Student: What chemical problem does this site on 3-hydroxyanthranilate 3,4-dioxygenase pose?

Tutor: It mixes greasy prolines, leucines and aromatic rings with charged side chains and exposed backbone. A binder has to cover the nonpolar parts without leaving polar groups buried and unpaired.

Student: The target sequence is: MRELKPFNFREWIDQHRHLLKPPVCNKQVFEDTEFIIMVVGGPNRRKDYHYDEGEEFFYQIEGDMVLKIMEDGKPKDIRIREGDIFLLPPRIPHSPQRFADTVGLVIERKRRPSEKDGLLWYCDNCSNLLYEEYFQLENIEKDLPPVFERFYSSKENRTCKKCGTVMEVP

The starting design, a 64-residue minibinder, is: MSYNLQPYDLTKEEKEALLKYVKEVEKKSEGEGIRIVPFSIPFPSKDKNSKEPRYTVFLLSVSR

The two are predicted to dock like this:
């Protein structure tokens, strides 16, 4: 960190709004830090659930979001309204649902070398687990695409072993 | 989460156009630490009369 100088967060958000929509949707506020502090827009359309071993902090600055979680094999939707904060405990699979023209703050921590991240998919019909994969997250650009490719390219993986429903490629 | 993933259901021509657009966006955002990683999966068309495959193109955006 070259300069110890605060800045106005609302002004920073206004300057970066062009990034808070597709195809980008997110911007880290500080580079290479222990706290990973991100401003996130929308919309998104994702079915994957993410798993990590740290807490995730959520604050909706503008508009609402829904955080889908999987708790004891049961899906639950957590609505985080504008002005709400929420602290997600470690090791809970979660899938953020974000809408157009919204602005959220997300804080995570830097991964420890012994920790694993995960990606999971669940059946839309009966919530049975379709696929899960865990990995040491070193580089998002390198580590994530192969997991999505392995899941979505395999009709077997996308077919629910409990009810037979096939998750379509989006 | 520190990344965003956007899927797009596209024809071959639309896929090529999107990839060109993504390069332009990434170039305009170079000084802002943004990377956009595209990857795609072909699949059969939902139109049963079409033999041309469609593609789901995922755009993984990563910020530093």
């Amino acid at each position: 960190m070259r300069e110890l100088k605060p800045f106005n967060f609302r002004e920073w958000i206004d300057q970066h709004r062009h990034l808070l929509k597709p195809p980008v949707c997110n911007k880290q506020v500080f580079e290479d830090t222990e706290f990973i502090i991100m401003v996130v827009g929308g919309p998104n359309r994702r079915k994957d659930y993410h798993y990590d071993e740290g807490e995730e902090f959520f604050y909706q600055i503008e508009g609402d979001m829904v955080l889908k979680i999987m708790e004891d094999g049961k899906p639950k939707d957590i609505r985080i309204r504008e002005g709400d904060i929420f602290l997600l405990p470690p090791r809970i699979p979660h899938s953020p649902q974000r809408f157009a023209d919204t602005v959220g703050l997300v804080i995570e921590r830097k991964r420890r070398p012994s920790e694993k991240d995960g990606l999971l998919w669940y059946c839309d019909n009966c919530s049975n687990l379709l696929y899960e994969e865990y990995f040491q997250l070193e580089n998002i650009e390198k580590d994530l695409p192969p997991v999505f490719e392995r899941f979505y390219s395999s009709k077997e993986n996308r077919t629910c072993k409990k009810c037979g429903t096939v998750m379509e490629v989006p | 989460m520190s990344y965003n993933l956007q899927p797009y259901d596209l024809t071959k021509e639309e896929k090529e156009a999107l990839l060109k657009y993504v390069k332009e966006v990434e170039k305009k955002s170079e000084g802002e630490g943004i990377r956009i990683v595209p990857f795609s999966i072909p699949f059969p068309s939902k139109d049963k009369n079409s033999k041309e495959p469609r593609y789901t193109v995922f755009l993984l955006s990563v910020s530093r």

Tutor: All structures and binding outcomes here are computed, and none has experimental support.

Student: How would Q6L+F43K+S63N change the binder's engagement with the target?

Tutor: It is predicted to strengthen engagement, and becomes the working design. In the binder's first strand, Leu6 trades a hydrogen bond to target Pro43's backbone for packing on Pro22, Pro23, Cys25 and Asn44. Loop residue Lys43 rests on target Val169, which phenylalanine only grazed, and bonds to Pro170's backbone. Third-strand Asn63 adds a hydrogen bond to target Asn26. The three share the credit.

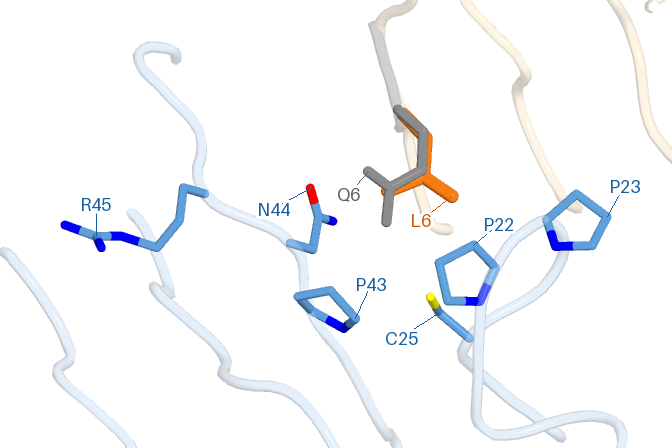
Q6L near target Pro22, Pro23, Cys25 and Asn44, with the old side chain gray, the new one orange and target residues blue. The close-ups each come from a single predicted structure, whose polar contacts are dashed; the text follows the consensus of the predictions, so the two can differ.

Student: Relative to the working design, is S61T a tighter or looser binder?

Tutor: Neither; predicted affinity matches, so serine stays. Both hydroxyl-bearing residues hydrogen-bond from the third strand to target Val24's backbone. Threonine's added packing on Asn26 brings no evident benefit.

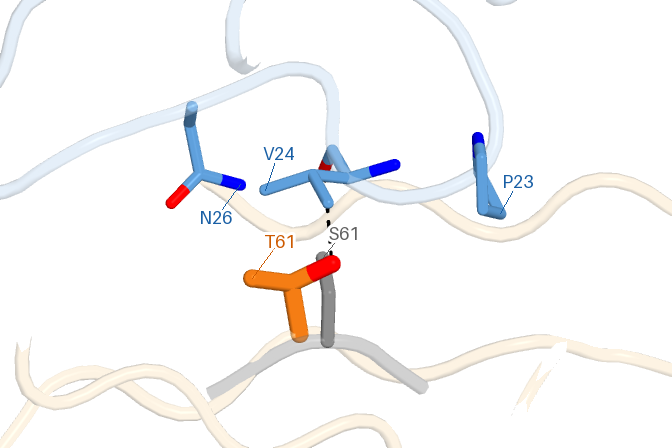
S61T beside target Pro23, Val24 and Asn26.

Student: Does S29Y weaken binding?

Tutor: No, predicted binding looks unaffected, and it is not adopted. The helix serine hardly reaches target Leu19, whereas tyrosine lies against both His18 and Leu19. More contact need not mean a better interface.

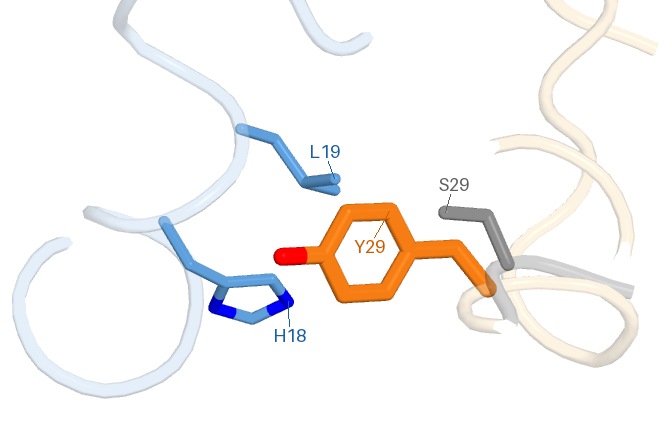
S29Y beside target His18 and Leu19.

Student: Characterise the binding outcome of R35Y.

Tutor: Unchanged binding is predicted, so arginine remains. This second-strand position exchanges a salt bridge with target Glu141 for ring packing on the same residue. The charge pair appears replaceable.

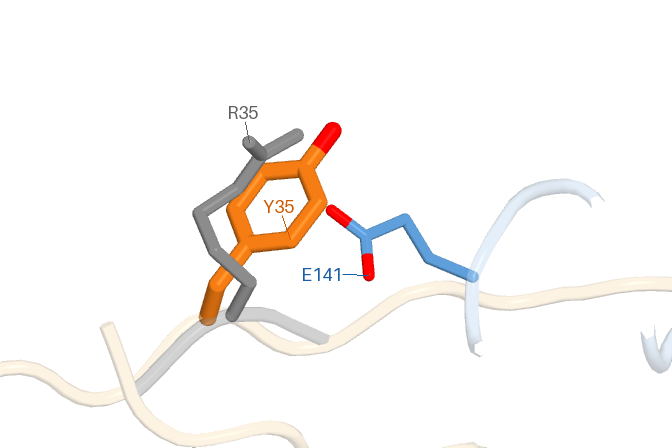
R35Y beside target Glu141.

Student: True or false: E32F+K43L+L60E makes a weaker binder.

Tutor: True, it is predicted to be far weaker and is discarded. In the third strand, Leu60 packs on target Ile140, Leu144 and Pro145; glutamate keeps only Leu144. A carboxylate against that greasy patch is a likely cost, since it must shed water. But helix residue Phe32 also swaps a hydrogen bond to target His18 for packing, and Leu43 loses the bond to Pro170, so blame is uncertain.

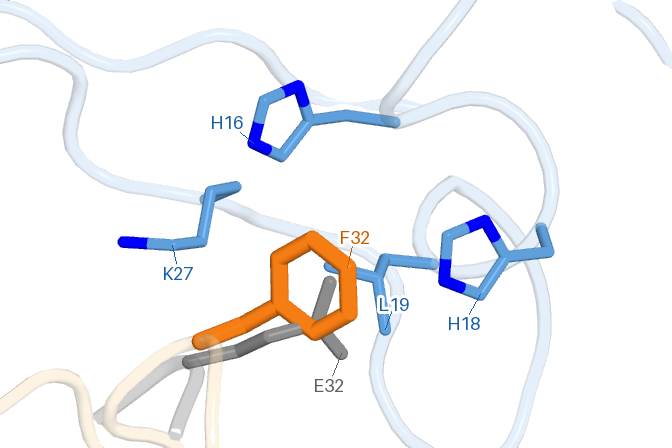
E32F among target His16, His18, Leu19 and Lys27.

Student: How does I34M+V37H+K43A compare with the working design in affinity?

Tutor: It falls short in the predictions and is dropped. In the second strand, Met34 leaves target Val24 for Leu19, while His37 adds a hydrogen bond to Glu141. Ala43 loses the bond to target Pro170 and almost all contact with Val169. The new polar contact apparently cannot offset the other changes.

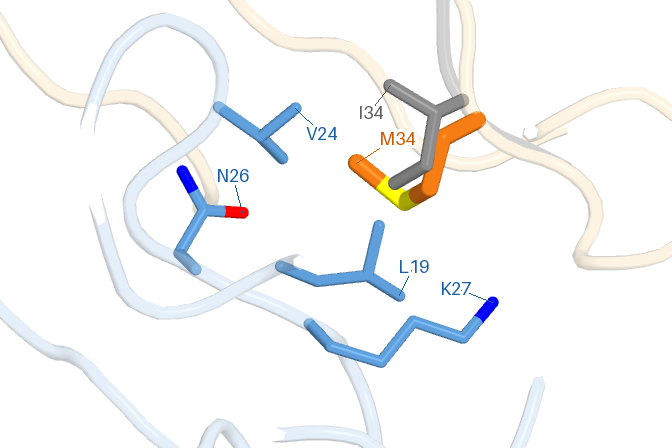
I34M among target Leu19, Val24, Asn26 and Lys27.

Student: How would L6M change engagement?

Tutor: It leaves predicted engagement unchanged, so leucine stays. Methionine shifts from target Pro22, Pro23 and Cys25 toward Pro43, keeping contact with Asn44 and bonding to it through the backbone. Either arrangement seems acceptable.

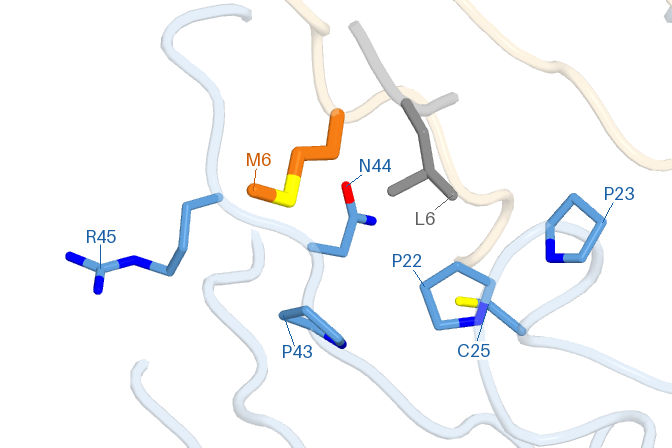
L6M near target Pro22, Pro23, Cys25, Pro43 and Asn44.

Student: Is R35K+F39I+F58I tighter or looser than the working design?

Tutor: Looser, by prediction, and it is set aside. Lys35 preserves the salt bridge to target Glu141. Second-strand Ile39 still meets target Pro145, Phe148 and Glu149, while third-strand Ile58 keeps Tyr152 but loses Pro170. Broad aromatic rings may cover this surface better than isoleucines, though neither replacement is tested alone.

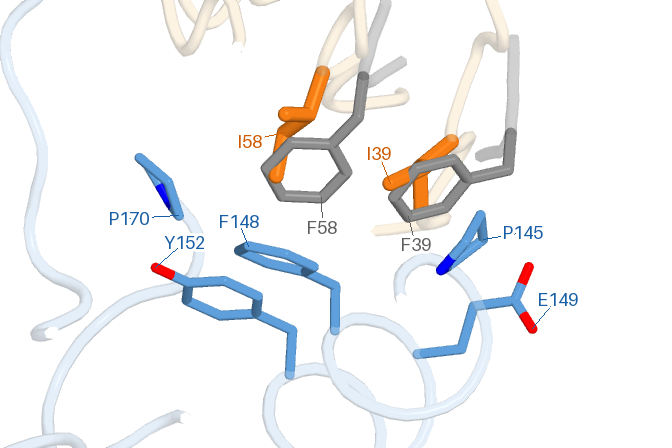
F39I and F58I against target Pro145, Phe148, Glu149, Tyr152 and Pro170.

Student: Does S2W+I34L+L59E weaken binding?

Tutor: Yes, it is predicted to, so it is not kept. Near the binder's amino terminus, Trp2 packs on target Ile36, Met38 and Ile140, which serine only brushes. Leu34 loses target Lys27, and binder Asn4 loses its bond to Asn44. Position 59 scarcely meets target Pro23 either way; a charge there might disturb the binder's own third strand, but the contacts cannot settle that.

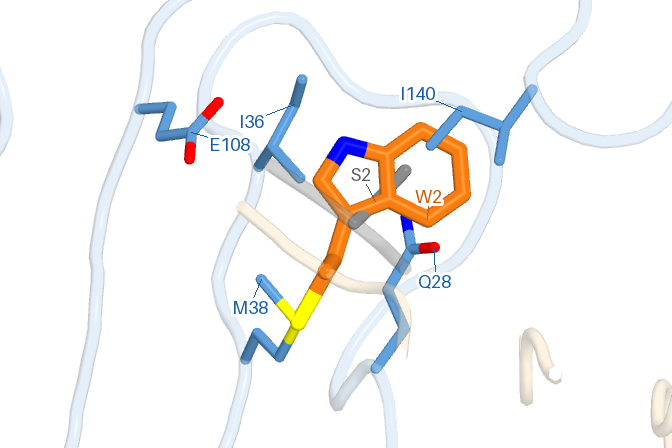
S2W among target Gln28, Ile36, Met38, Glu108 and Ile140.

Student: Characterise the outcome of N4S+D9N+Y21M.

Tutor: Unchanged binding is expected, and none is carried forward. First-strand Ser4 replaces contacts to target Cys25 and Asn44 with a hydrogen bond to Val24's backbone. Position 9 stays marginal to target Pro170. In the helix, Met21 gives up tyrosine's packing on target Pro23, which seems dispensable in this combination.

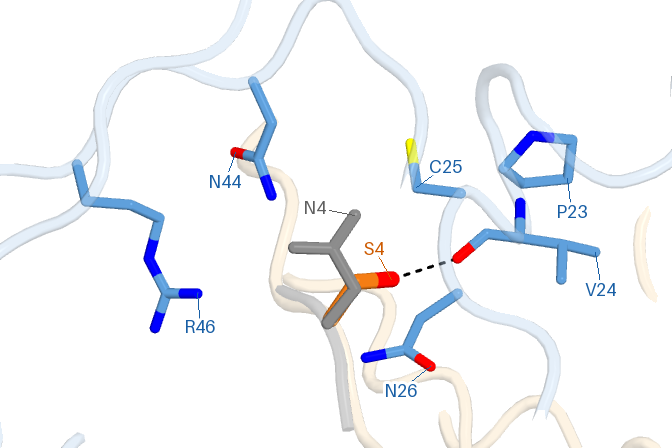
N4S near target Val24, Cys25 and Asn44.

Student: True or false: F58Y+S61W+N63L makes a weaker binder.

Tutor: True, the modelled binding is weaker, and the working design stands. Tyr58 moves from target Tyr152 and Pro170 to Phe148. Trp61 spreads over target Val24, Asn26, Lys27 and Met38 but loses the bond to Val24's backbone, and Leu63 loses those to Asn26 and Gln28. Nonpolar bulk is probably a poor exchange for hydrogen bonds along this stretch.

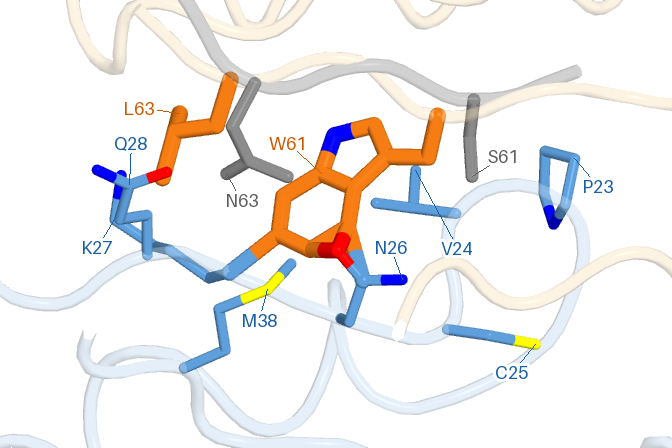
S61W and N63L along target Val24, Asn26, Lys27, Gln28 and Met38.

Student: How does L6Q compare with the working design in affinity?

Tutor: It matches closely in the predictions, and leucine is retained. The restored glutamine gives up packing on target Pro22, Pro23 and Cys25 but hydrogen-bonds to Asn44. This suggests that the earlier gain does not depend on Leu6.

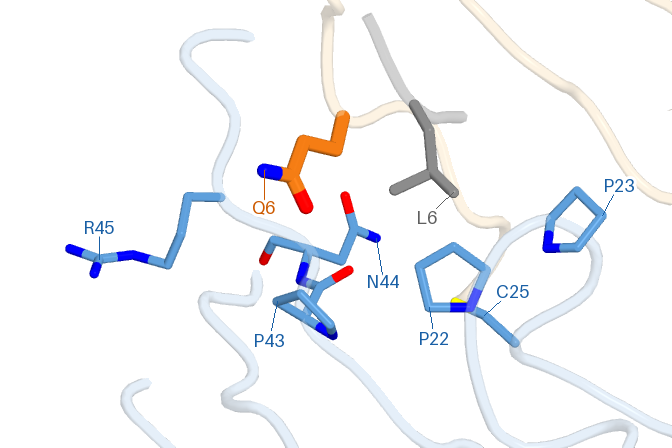
L6Q near target Pro22, Pro23, Cys25 and Asn44.

Student: How would Y3W+I41T+V62A change engagement?

Tutor: It weakens predicted engagement and is discarded. First-strand Trp3 reaches target Arg46, His50 and Leu119, keeping Leu144 but losing Ile140 and a backbone bond to Asn26. Second-strand Thr41 only skims target Tyr152, and third-strand Ala62 withdraws from Ile140 and Glu141. Thinner nonpolar cover, especially over Ile140, is a plausible cause.

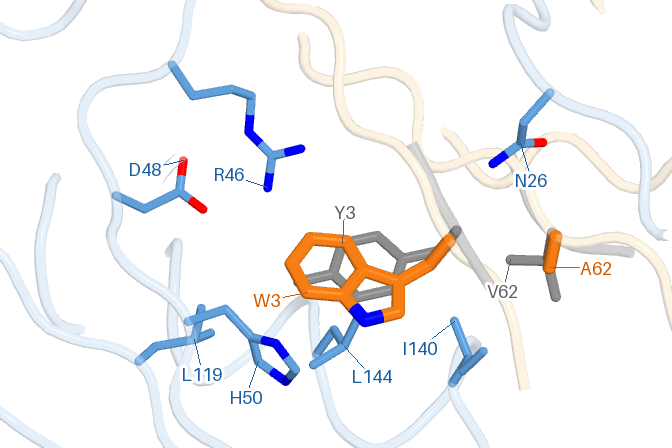
Y3W and V62A near target Arg46, His50, Leu119, Ile140 and Leu144.

Student: Is P7A tighter or looser than the working design?

Tutor: Tighter, by prediction, and it becomes the working design. Both residues pack on target Pro170, so local contact does not explain the gain. Alanine restores a backbone NH and may let the first strand settle better. Elsewhere, binder Lys46 gains a salt bridge to target Glu168, binder Asn63 bonds to Asn26's backbone, and binder Lys43 switches its bond from Pro170 to Val169.

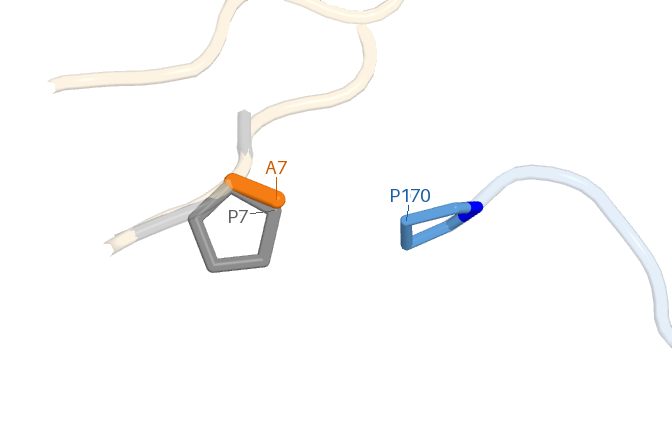
P7A beside target Pro170.

Student: With Ala7 in place, does S61T weaken binding?

Tutor: No, predicted binding again looks unaffected, and serine stays. Threonine still packs on target Val24 but now bonds to Pro23's backbone instead. A small hydroxyl seems able to use either partner.

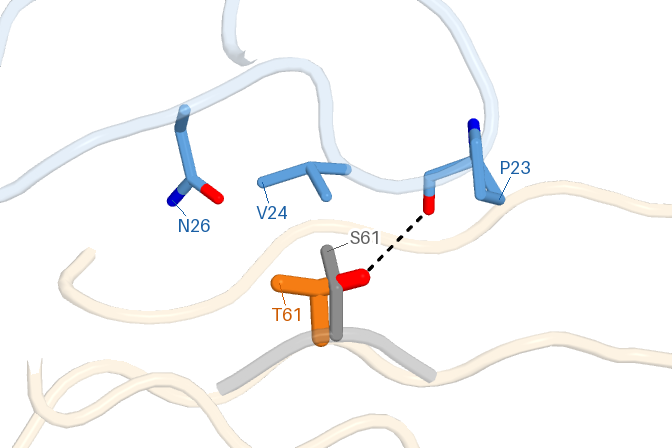
S61T in the Ala7 design, beside target Pro23, Val24 and Asn26.

Student: Characterise the outcome of R35K+S40T+S61T.

Tutor: Unchanged binding is predicted, so it is not adopted. Lys35 keeps the salt bridge to target Glu141, and Thr61 bonds to the backbones of Pro23 and Val24. Second-strand Thr40 loses only a faint touch on target Glu149. Binder Ile41 shifts from target Tyr152 and Val169 to Glu149 without evident cost.

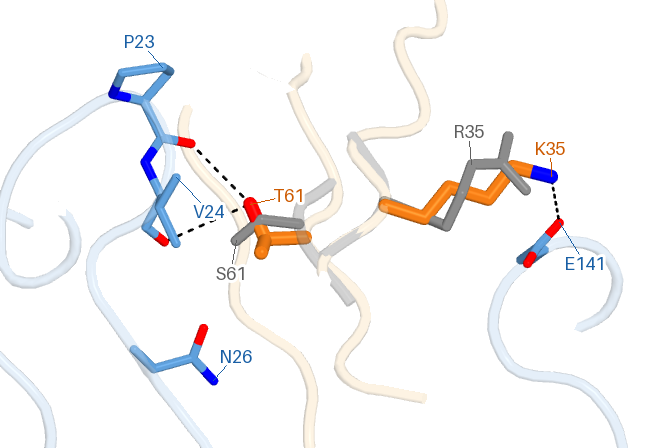
S61T and R35K with target Pro23, Val24, Asn26 and Glu141.

Student: Which design comes out best overall?

Tutor: The one carrying Q6L+P7A+F43K+S63N, whose confidently modelled interface is predicted to be far better than the starting design's.

Its sequence is: MSYNLLAYDLTKEEKEALLKYVKEVEKKSEGEGIRIVPFSIPKPSKDKNSKEPRYTVFLLSVNR

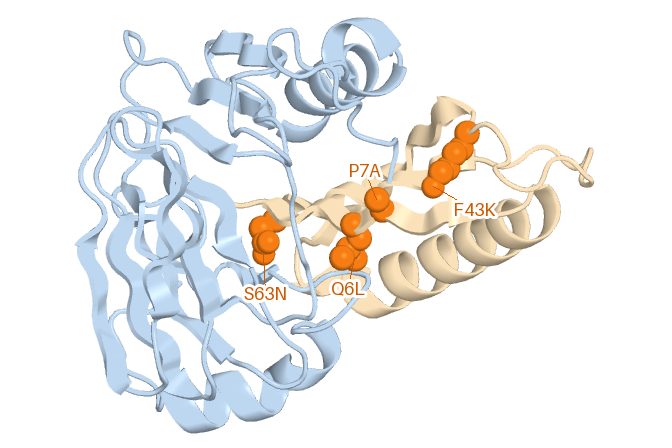
The whole final complex, with the target pale blue, the binder pale orange and side chains that differ from the start as orange spheres.

Student: What does this target want from a binder?

Tutor: The predictions favor nonpolar cover over the target's helical face: binder Tyr3, Leu60 and Val62 around Ile140 and Leu144, and Phe39, Ile41 and Phe58 across Pro145, Phe148 and Tyr152. They favor small hydrogen-bonding residues along target Val24 to Gln28, with serine or threonine at binder position 61 and asparagine at 63. Near the target's carboxyl terminus, they favor binder Lys43 bonding to the backbone, and alanine over proline at 7. Binder positions 6, 29 and 35 tolerate varied chemistry.

They disfavor a charge at binder position 60, smaller side chains at 39, 41, 58 or 62, and nonpolar bulk at 61 or 63. Those warnings come from combined substitutions, so each is an inference.